# A minibinder along the strand edge of a DUF1573 domain

An exposed valine, set in a loop just beyond a β-strand, was the landmark of the site studied here. It belongs to a DUF1573 domain-containing protein from Candidatus Roizmanbacteria, the target of an 81-residue minibinder. All structures and effects on binding described below were predicted by computation, and none was measured in a laboratory.

Target sequence (possibly a single domain of the protein): MIKKDQSEDRSANFKIKNVGQKSLQLSNINSSCNCTFGQVVIDGKESEVFGMHNVSDFAGEVLPGKEVIIKVTYRPSIMPVYGVVEREVYVNTNDPENPKLVFKVKATVN

Starting binder: GASLPSESALLVLPPGSAEPLSDERREEIRRSARENRPEVRWITISLGGRRSAPIDPRDYDSDEELDAAVDRAIDELEAAA

This is the structural model for those sequences.
Amino acid sequence: MIKKDQSEDRSANFKIKNVGQKSLQLSNINSSCNCTFGQVVIDGKESEVFGMHNVSDFAGEVLPGKEVIIKVTYRPSIMPVYGVVEREVYVNTNDPENPKLVFKVKATVN
Amino acid sequence: GASLPSESALLVLPPGSAEPLSDERREEIRRSARENRPEVRWITISLGGRRSAPIDPRDYDSDEELDAAVDRAIDELEAAA
């Protein structure tokens, strides 16, 4: 029996939907810790993973009425921390009023 | 894969969005929230660099009640401008 436990990856999807009338530009996917990664998912296609050691040069456009998914993956095995943990992925935008979007995943690691 | 479930949806009004929001923009936000209701745990709205408190669609029994929650969130965001 292969042990499945708290060290397995945790992933969460976050939708960004443009409900305005102008284009939203996204760039530079980064993370709060080496244990946490972000990916862009467009039409079901996942990008490579990005994080502290591989910050994305990604430049994407979300047209009015369109959406993208940011997949956030926390990998506890890289840096074990036990208890309730909160990890973040950041995505920059071209909006001077909203220059950095923050996506949080919260997990309990036993 | 395609059609991955999301834990939350962030509904964003990008740069140059007028405030107060037109009736058309409010309806688009309401519609977007209704569309995401079955697939997300949380809905938030971003306007002018300000984010609403998270909306839990499970707190509302009907589309009309969810619409009202969306309207309150927008009113609060516009008041904070």

In the starting model, the binder's first strand paired through its backbone with the target stretch from Asn13 to that valine, Val19. The binder's first helix lay over target Lys15, Lys17 and Val19. Every substitution below was made in the binder, and each step was compared with the reference, the best design up to that point.

## The first helix and the paired strand

The first step, p.Arg25Phe, was disfavored by the calculation. From the helix, Arg25 had hydrogen-bonded to the backbone of target Val19. Phenylalanine still lay against target Gly20 and Gln21, but its ring has no hydrogen-bond donor, and losing that bond probably contributed to the result.

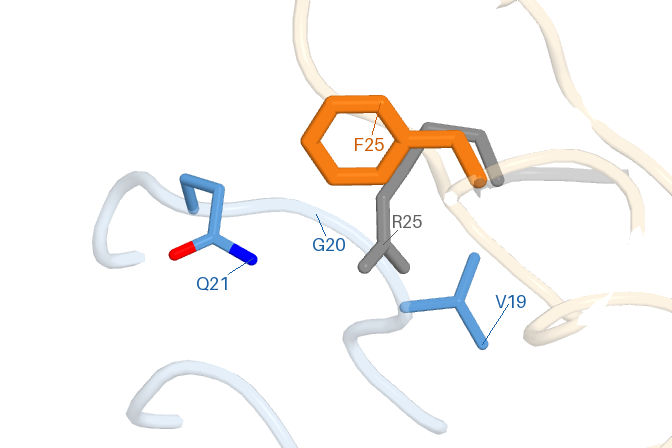
The p.Arg25Phe substitution beside target Val19, Gly20 and Gln21, with the old side chain in gray, the new one in orange and target residues in blue. Each close-up shows one of several predicted models, with close polar atoms joined by dashes; the discussion ignores those that don't recur across predictions.

The calculation strongly disfavored p.Leu10Tyr + p.Leu13Arg. Leu10 had paired with target Lys15 and Lys17 and rested on target Leu101, while Leu13 covered target Val19. The variant could not be placed reliably on the target. Larger, more polar side chains may suit these greasy surfaces poorly, though neither substitution was tested alone.

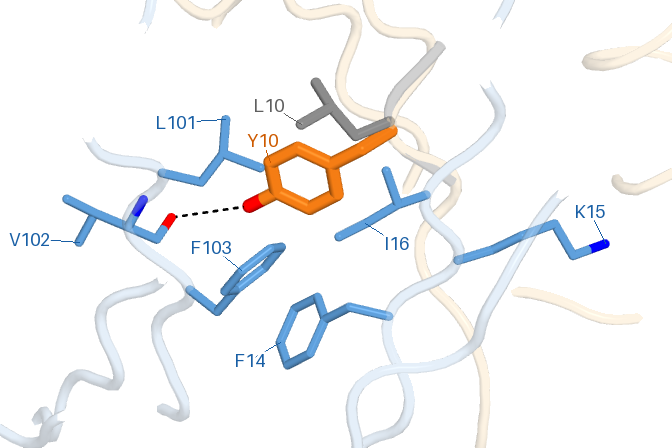
The p.Leu10Tyr substitution near target Phe14, Ile16, Leu101 and Phe103.

In the same strand, p.Val12Ile was favored and became the reference. Like valine, isoleucine made backbone hydrogen bonds with target Lys17 and Val19 and packed against target Leu24. Its extra carbon may fill the space better while keeping the β-branching that suits a strand. Farther away, binder Ser3, Leu4 and Ser6 gained hydrogen bonds to target Lys104.

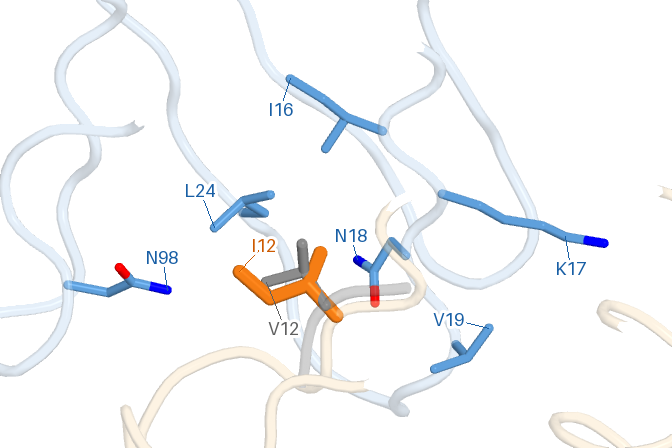
The p.Val12Ile substitution among target Ile16, Lys17, Val19, Leu24 and Asn98.

Next door, p.Leu11Gln was heavily disfavored. Leu11 had lain across target Lys17 and Val19. With glutamine the binder shifted, and residue 11 took up the backbone bonds to target Lys15 and Lys17 that had belonged to residue 10. This suggests that a hydrophobic side chain here helped hold the strands in register.

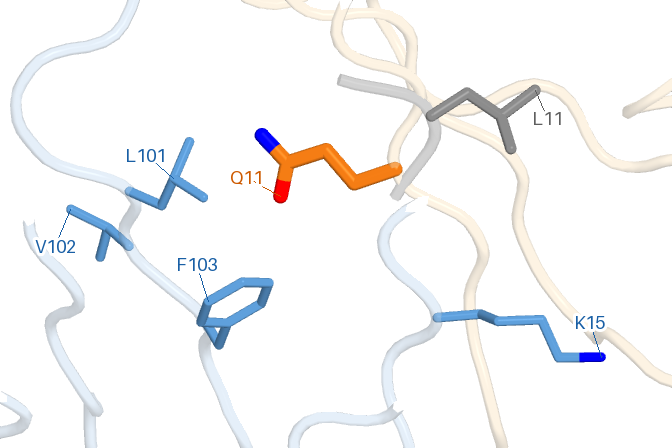
The p.Leu11Gln substitution near target Lys15, Leu101 and Phe103, with the old binder laid onto the new pose.

The pair p.Ile12Met + p.Arg25His was disfavored by the calculation. Methionine kept the strand pairing and the contact with target Leu24, and also reached target Asn98. Histidine preserved the hydrogen bond to target Val19 and the packing on target Gln21. With so little lost, the contacts did not explain the outcome.

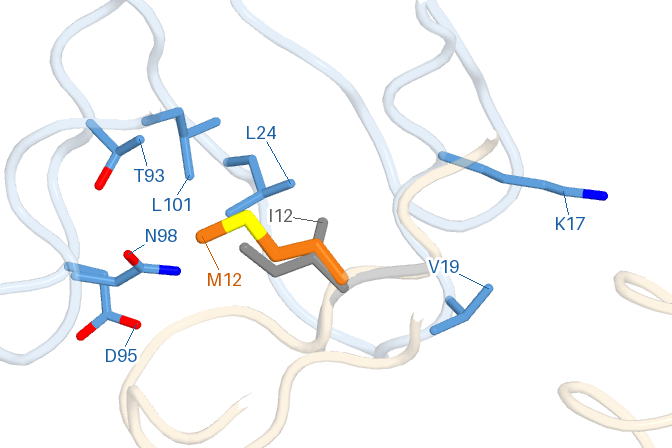
The p.Ile12Met substitution among target Val19, Leu24, Asn98 and Leu101.

## The N-terminal segment and the edges of the site

The calculation was indifferent to p.Glu7Gln. Glu7, in the loop before the strand, had only grazed target Asn13 and Phe14, and glutamine grazed Asn13 alone. The negative charge appeared to matter little in this pose.

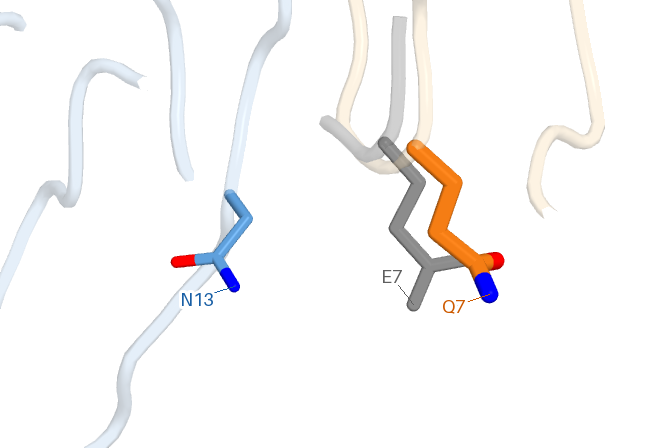
The p.Glu7Gln substitution beside target Asn13.

Nearer the N-terminus, p.Ala2Ile + p.Leu4Pro was neither favored nor disfavored. Residue 2 traded a faint contact with target Val102 for faint ones with target Arg10 and Asn110. Leu4 had packed on target Phe103 and made backbone bonds with target Val102 and Lys104, whereas proline, which lacks an amide hydrogen, made no lasting contact. Binder Ser3 also let go, so this attachment seemed dispensable.

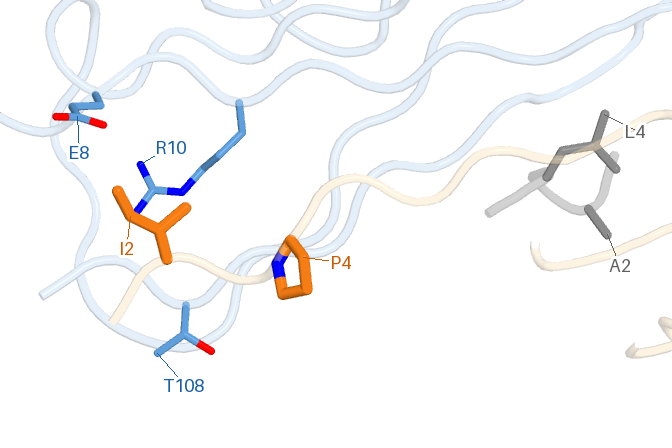
The p.Leu4Pro and p.Ala2Ile substitutions with target Glu8, Arg10 and Thr108, the old binder laid onto the new pose.

In a loop later in the chain, p.Gly48Arg was disfavored. Arginine, like glycine, only brushed target Glu97 and formed no salt bridge with it. Elsewhere, binder Leu11 lost its packing on target Lys17, and N-terminal hydrogen bonds to target Lys104 disappeared. Any effect was probably indirect.

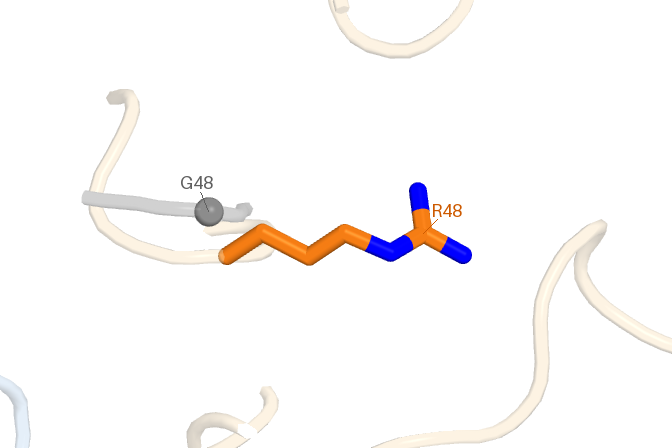
The p.Gly48Arg substitution, with no target residue close enough to be drawn.

The calculation favored p.Leu4Phe + p.Leu13Val, and both entered the reference. Phe4 made no persistent target contact, giving up Leu4's hold on target Val102 to Lys104, and Val13 only skimmed target Val19 and Gly20, where leucine had packed on Val19. However, binder Pro5, Ser6 and Glu7 settled against target Asn13 and Phe14. That rearrangement, or valine's preference for strands, could account for the gain.

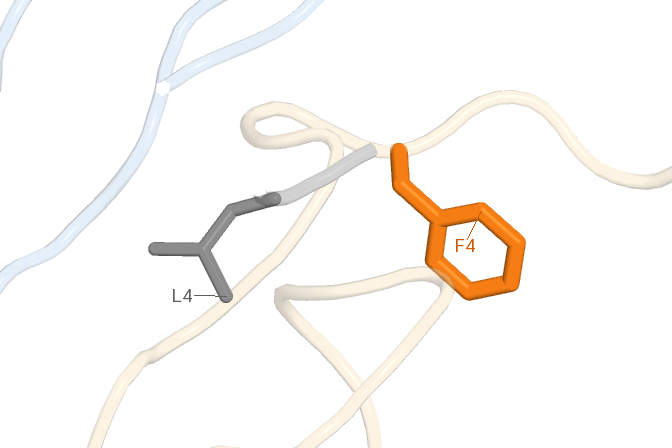
The p.Leu4Phe substitution, with the old binder laid onto the new pose and no target residue close enough to be drawn.

The combination p.Ser8Gly + p.Ile12Phe + p.Glu28Asp was strongly disfavored. Gly8 retained the backbone bond to target Lys15, while the shorter Asp28 lost a marginal contact with target Lys17 and Val19. Ile12 had by then nestled among target Ile16, Leu24 and Leu101. Phenylalanine kept only Leu24 of these and met the polar Asp95 and Asn98 instead. An oversized ring and a more flexible strand were both plausible causes.

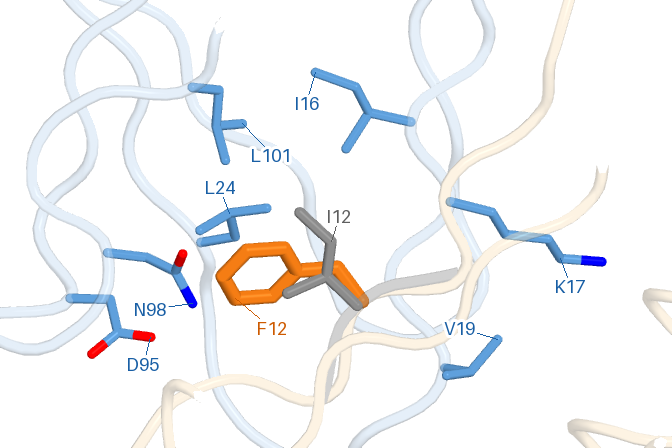
The p.Ile12Phe substitution among target Ile16, Leu24, Asp95, Asn98 and Leu101.

With p.Ser3Tyr + p.Glu19Leu, the design was disfavored. Tyrosine reached target Lys104, where Ser3 had no stable contact, and binder residue 19 stayed clear of the target in either form. Binder Glu39 gained a salt bridge with target Lys15, but binder residues 5 to 7 lost contacts with target Asn13 and Phe14.

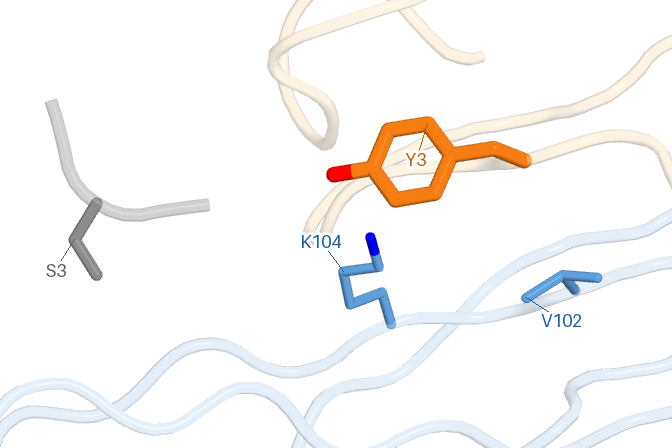
The p.Ser3Tyr substitution near target Val102 and Lys104, with the old binder laid onto the new pose.

Taken alone, p.Ser3Tyr was also disfavored by the calculation. The ring again lay on target Lys104, and the same contacts with target Asn13 and Phe14 vanished. Tyrosine therefore sufficed for a penalty, perhaps by drawing the segment away from a better position.

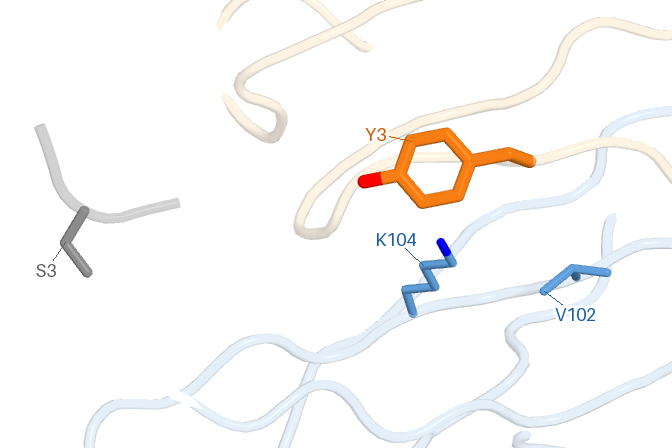
The lone p.Ser3Tyr substitution near target Val102 and Lys104, with the old binder laid onto the new pose.

## The loop after the strand and the helix face

The step p.Pro15Gln + p.Glu28His + p.Ser46Ala was favored, and all three substitutions were carried forward. Gln15 kept proline's packing on target Asp95 and Pro96, reached target Lys22 and added a backbone hydrogen bond to Asp95. His28 packed on target Val19, which glutamate had hardly reached. Ala46, in the second strand, gave up serine's hydrogen bond to target Asn98, and binder Ile12 now lay against Asn98 and left target Ile16. The new bond and fuller cover of Val19 may both have helped, but their shares could not be separated.

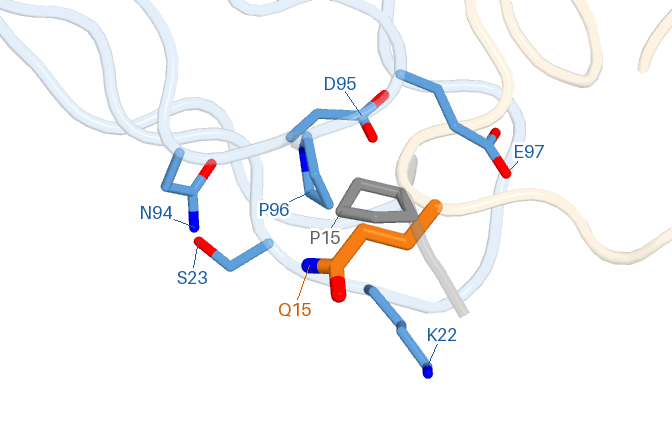
The p.Pro15Gln substitution near target Lys22, Asp95 and Pro96.

Shortening that side chain with p.Gln15Asn made no appreciable difference. Asparagine lost the packing on target Asp95 and Pro96 but kept the Lys22 contact and the backbone bond to Asp95, suggesting that the extra reach was unnecessary.

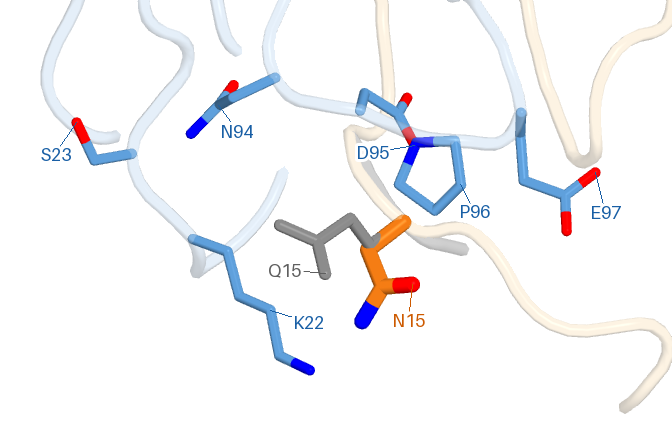
The p.Gln15Asn substitution near target Lys22, Asp95 and Pro96.

The calculation showed no preference for p.His28Val + p.Gly48Val over the reference. Val28 packed on target Val19 as histidine had, so a ring seemed not to be required. Val48 remained at the fringe of target Glu97, showing that this loop could accept a residue other than glycine.

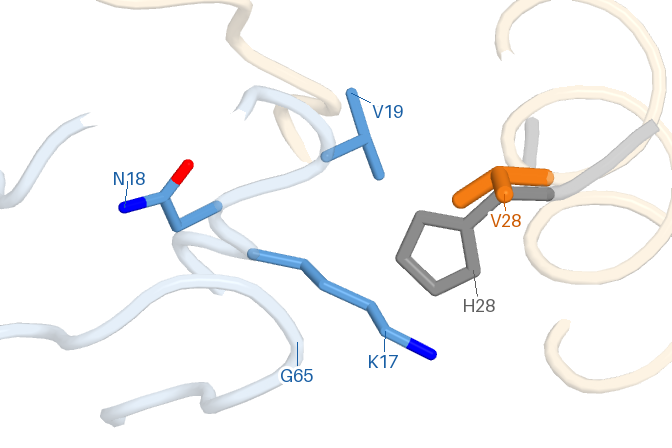
The p.His28Val substitution near target Lys17, Asn18 and Val19.

The set p.Glu7Ile + p.Ile29Gln + p.Gly48Ser was sharply disfavored, and no dependable binding pose emerged. Glu7 had paired with target Asn13 and packed on Phe14, Ile29 had covered target Val19, and Gly48 had been peripheral. A polar residue at 29 may have weakened the hydrophobic cover of Val19, although the other substitutions could not be excluded.

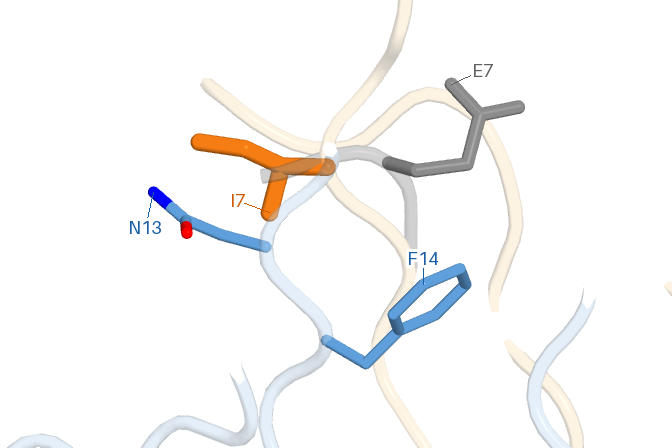
The p.Glu7Ile substitution beside target Asn13 and Phe14.

## The strand entrance and the loop facing Glu97

By itself, p.Ser8Asp was strongly disfavored. Ser8 had made a backbone bond with target Lys15. In a shifted pose, aspartate instead lay on target Asn13 and bonded to its backbone, while binder residues 5 to 7 lost their hold on Asn13. Aspartate is a poor strand former and may have frayed the pairing.

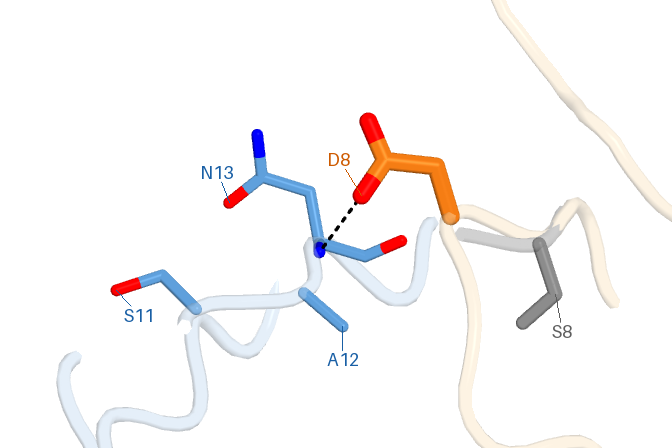
The p.Ser8Asp substitution near target Ser11, Ala12 and Asn13, with the old binder laid onto the new pose.

The calculation also weighed heavily against p.Glu7Gln + p.Ala9Gly + p.Ser32Pro. The binder slid, carrying residue 7 from target Asn13 and Phe14 to target Ala12, Val105 and Lys106. Where Ala9 had packed on target Lys15, glycine made backbone bonds with Asn13 and Lys15. Pro32 still touched target Lys17 but lacked serine's hydrogen bond. Since Gln7 had been tolerated in an earlier reference, glycine in the strand and proline in the helix were the likelier causes.

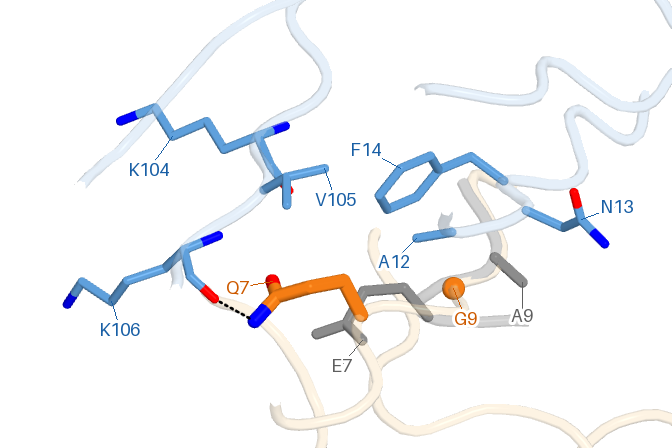
The p.Glu7Gln and p.Ala9Gly substitutions near target Ala12, Asn13, Phe14 and Lys106, with the old binder laid onto the new pose.

The substitution p.Gly49Ala left the design about level with the reference. Alanine packed on target Glu97, which glycine had only grazed, and binder Gly48 gained a backbone hydrogen bond to target Asn98. These peripheral additions brought no clear predicted benefit.

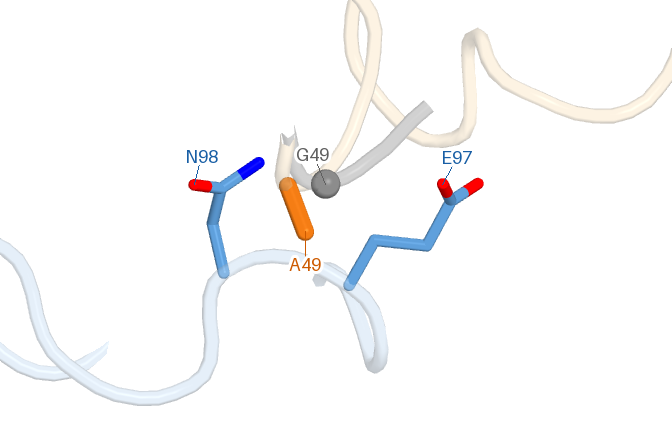
The p.Gly49Ala substitution beside target Glu97 and Asn98.

## The assembled interface

The best design overall carried p.Leu4Phe + p.Val12Ile + p.Leu13Val + p.Pro15Gln + p.Glu28His + p.Ser46Ala. The calculation strongly favored it over the starting binder and modelled its interface with confidence.

Final binder: GASFPSESALLIVPQGSAEPLSDERREHIRRSARENRPEVRWITIALGGRRSAPIDPRDYDSDEELDAAVDRAIDELEAAA

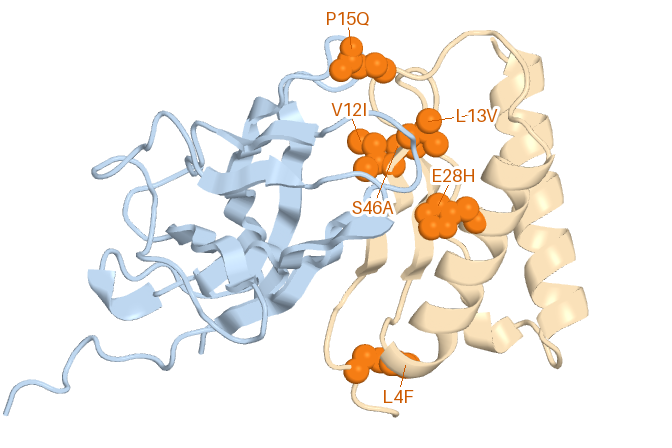
The whole final complex, with the target in pale blue, the binder in pale orange and the side chains that differ from the start as orange spheres.

For this target, the predictions favored a binder strand held in register, with the backbones of residues 7, 8, 10 and 12 bonded to target Asn13, Lys15, Lys17 and Val19. The preferred side chains were serine at 8, alanine at 9, leucine at 10 and 11, and isoleucine at 12. Target Val19 was best surrounded by binder Leu11, Val13, Ile29 and a histidine or valine at 28, with Arg25 bonding to its backbone. Binder Ser32, Glu35, Asn36 and Glu39 offered polar or acidic partners to target Lys15 and Lys17, although their individual value was not established. At binder position 15, glutamine and asparagine served about equally well beside target Asp95.

The predictions argued against aspartate at binder position 8, glutamine at 11, tyrosine at 3, phenylalanine at 25 and arginine at 48. Less certainly, since these came only in combinations, they discouraged glycine in the strand, proline in the helix, larger aromatic residues at 10 or 12, methionine at 12, and polar residues at 13 or 29. Extra contacts at the margins were not favored for their own sake, particularly when they came at the expense of the paired strand and its approach to target Asn13.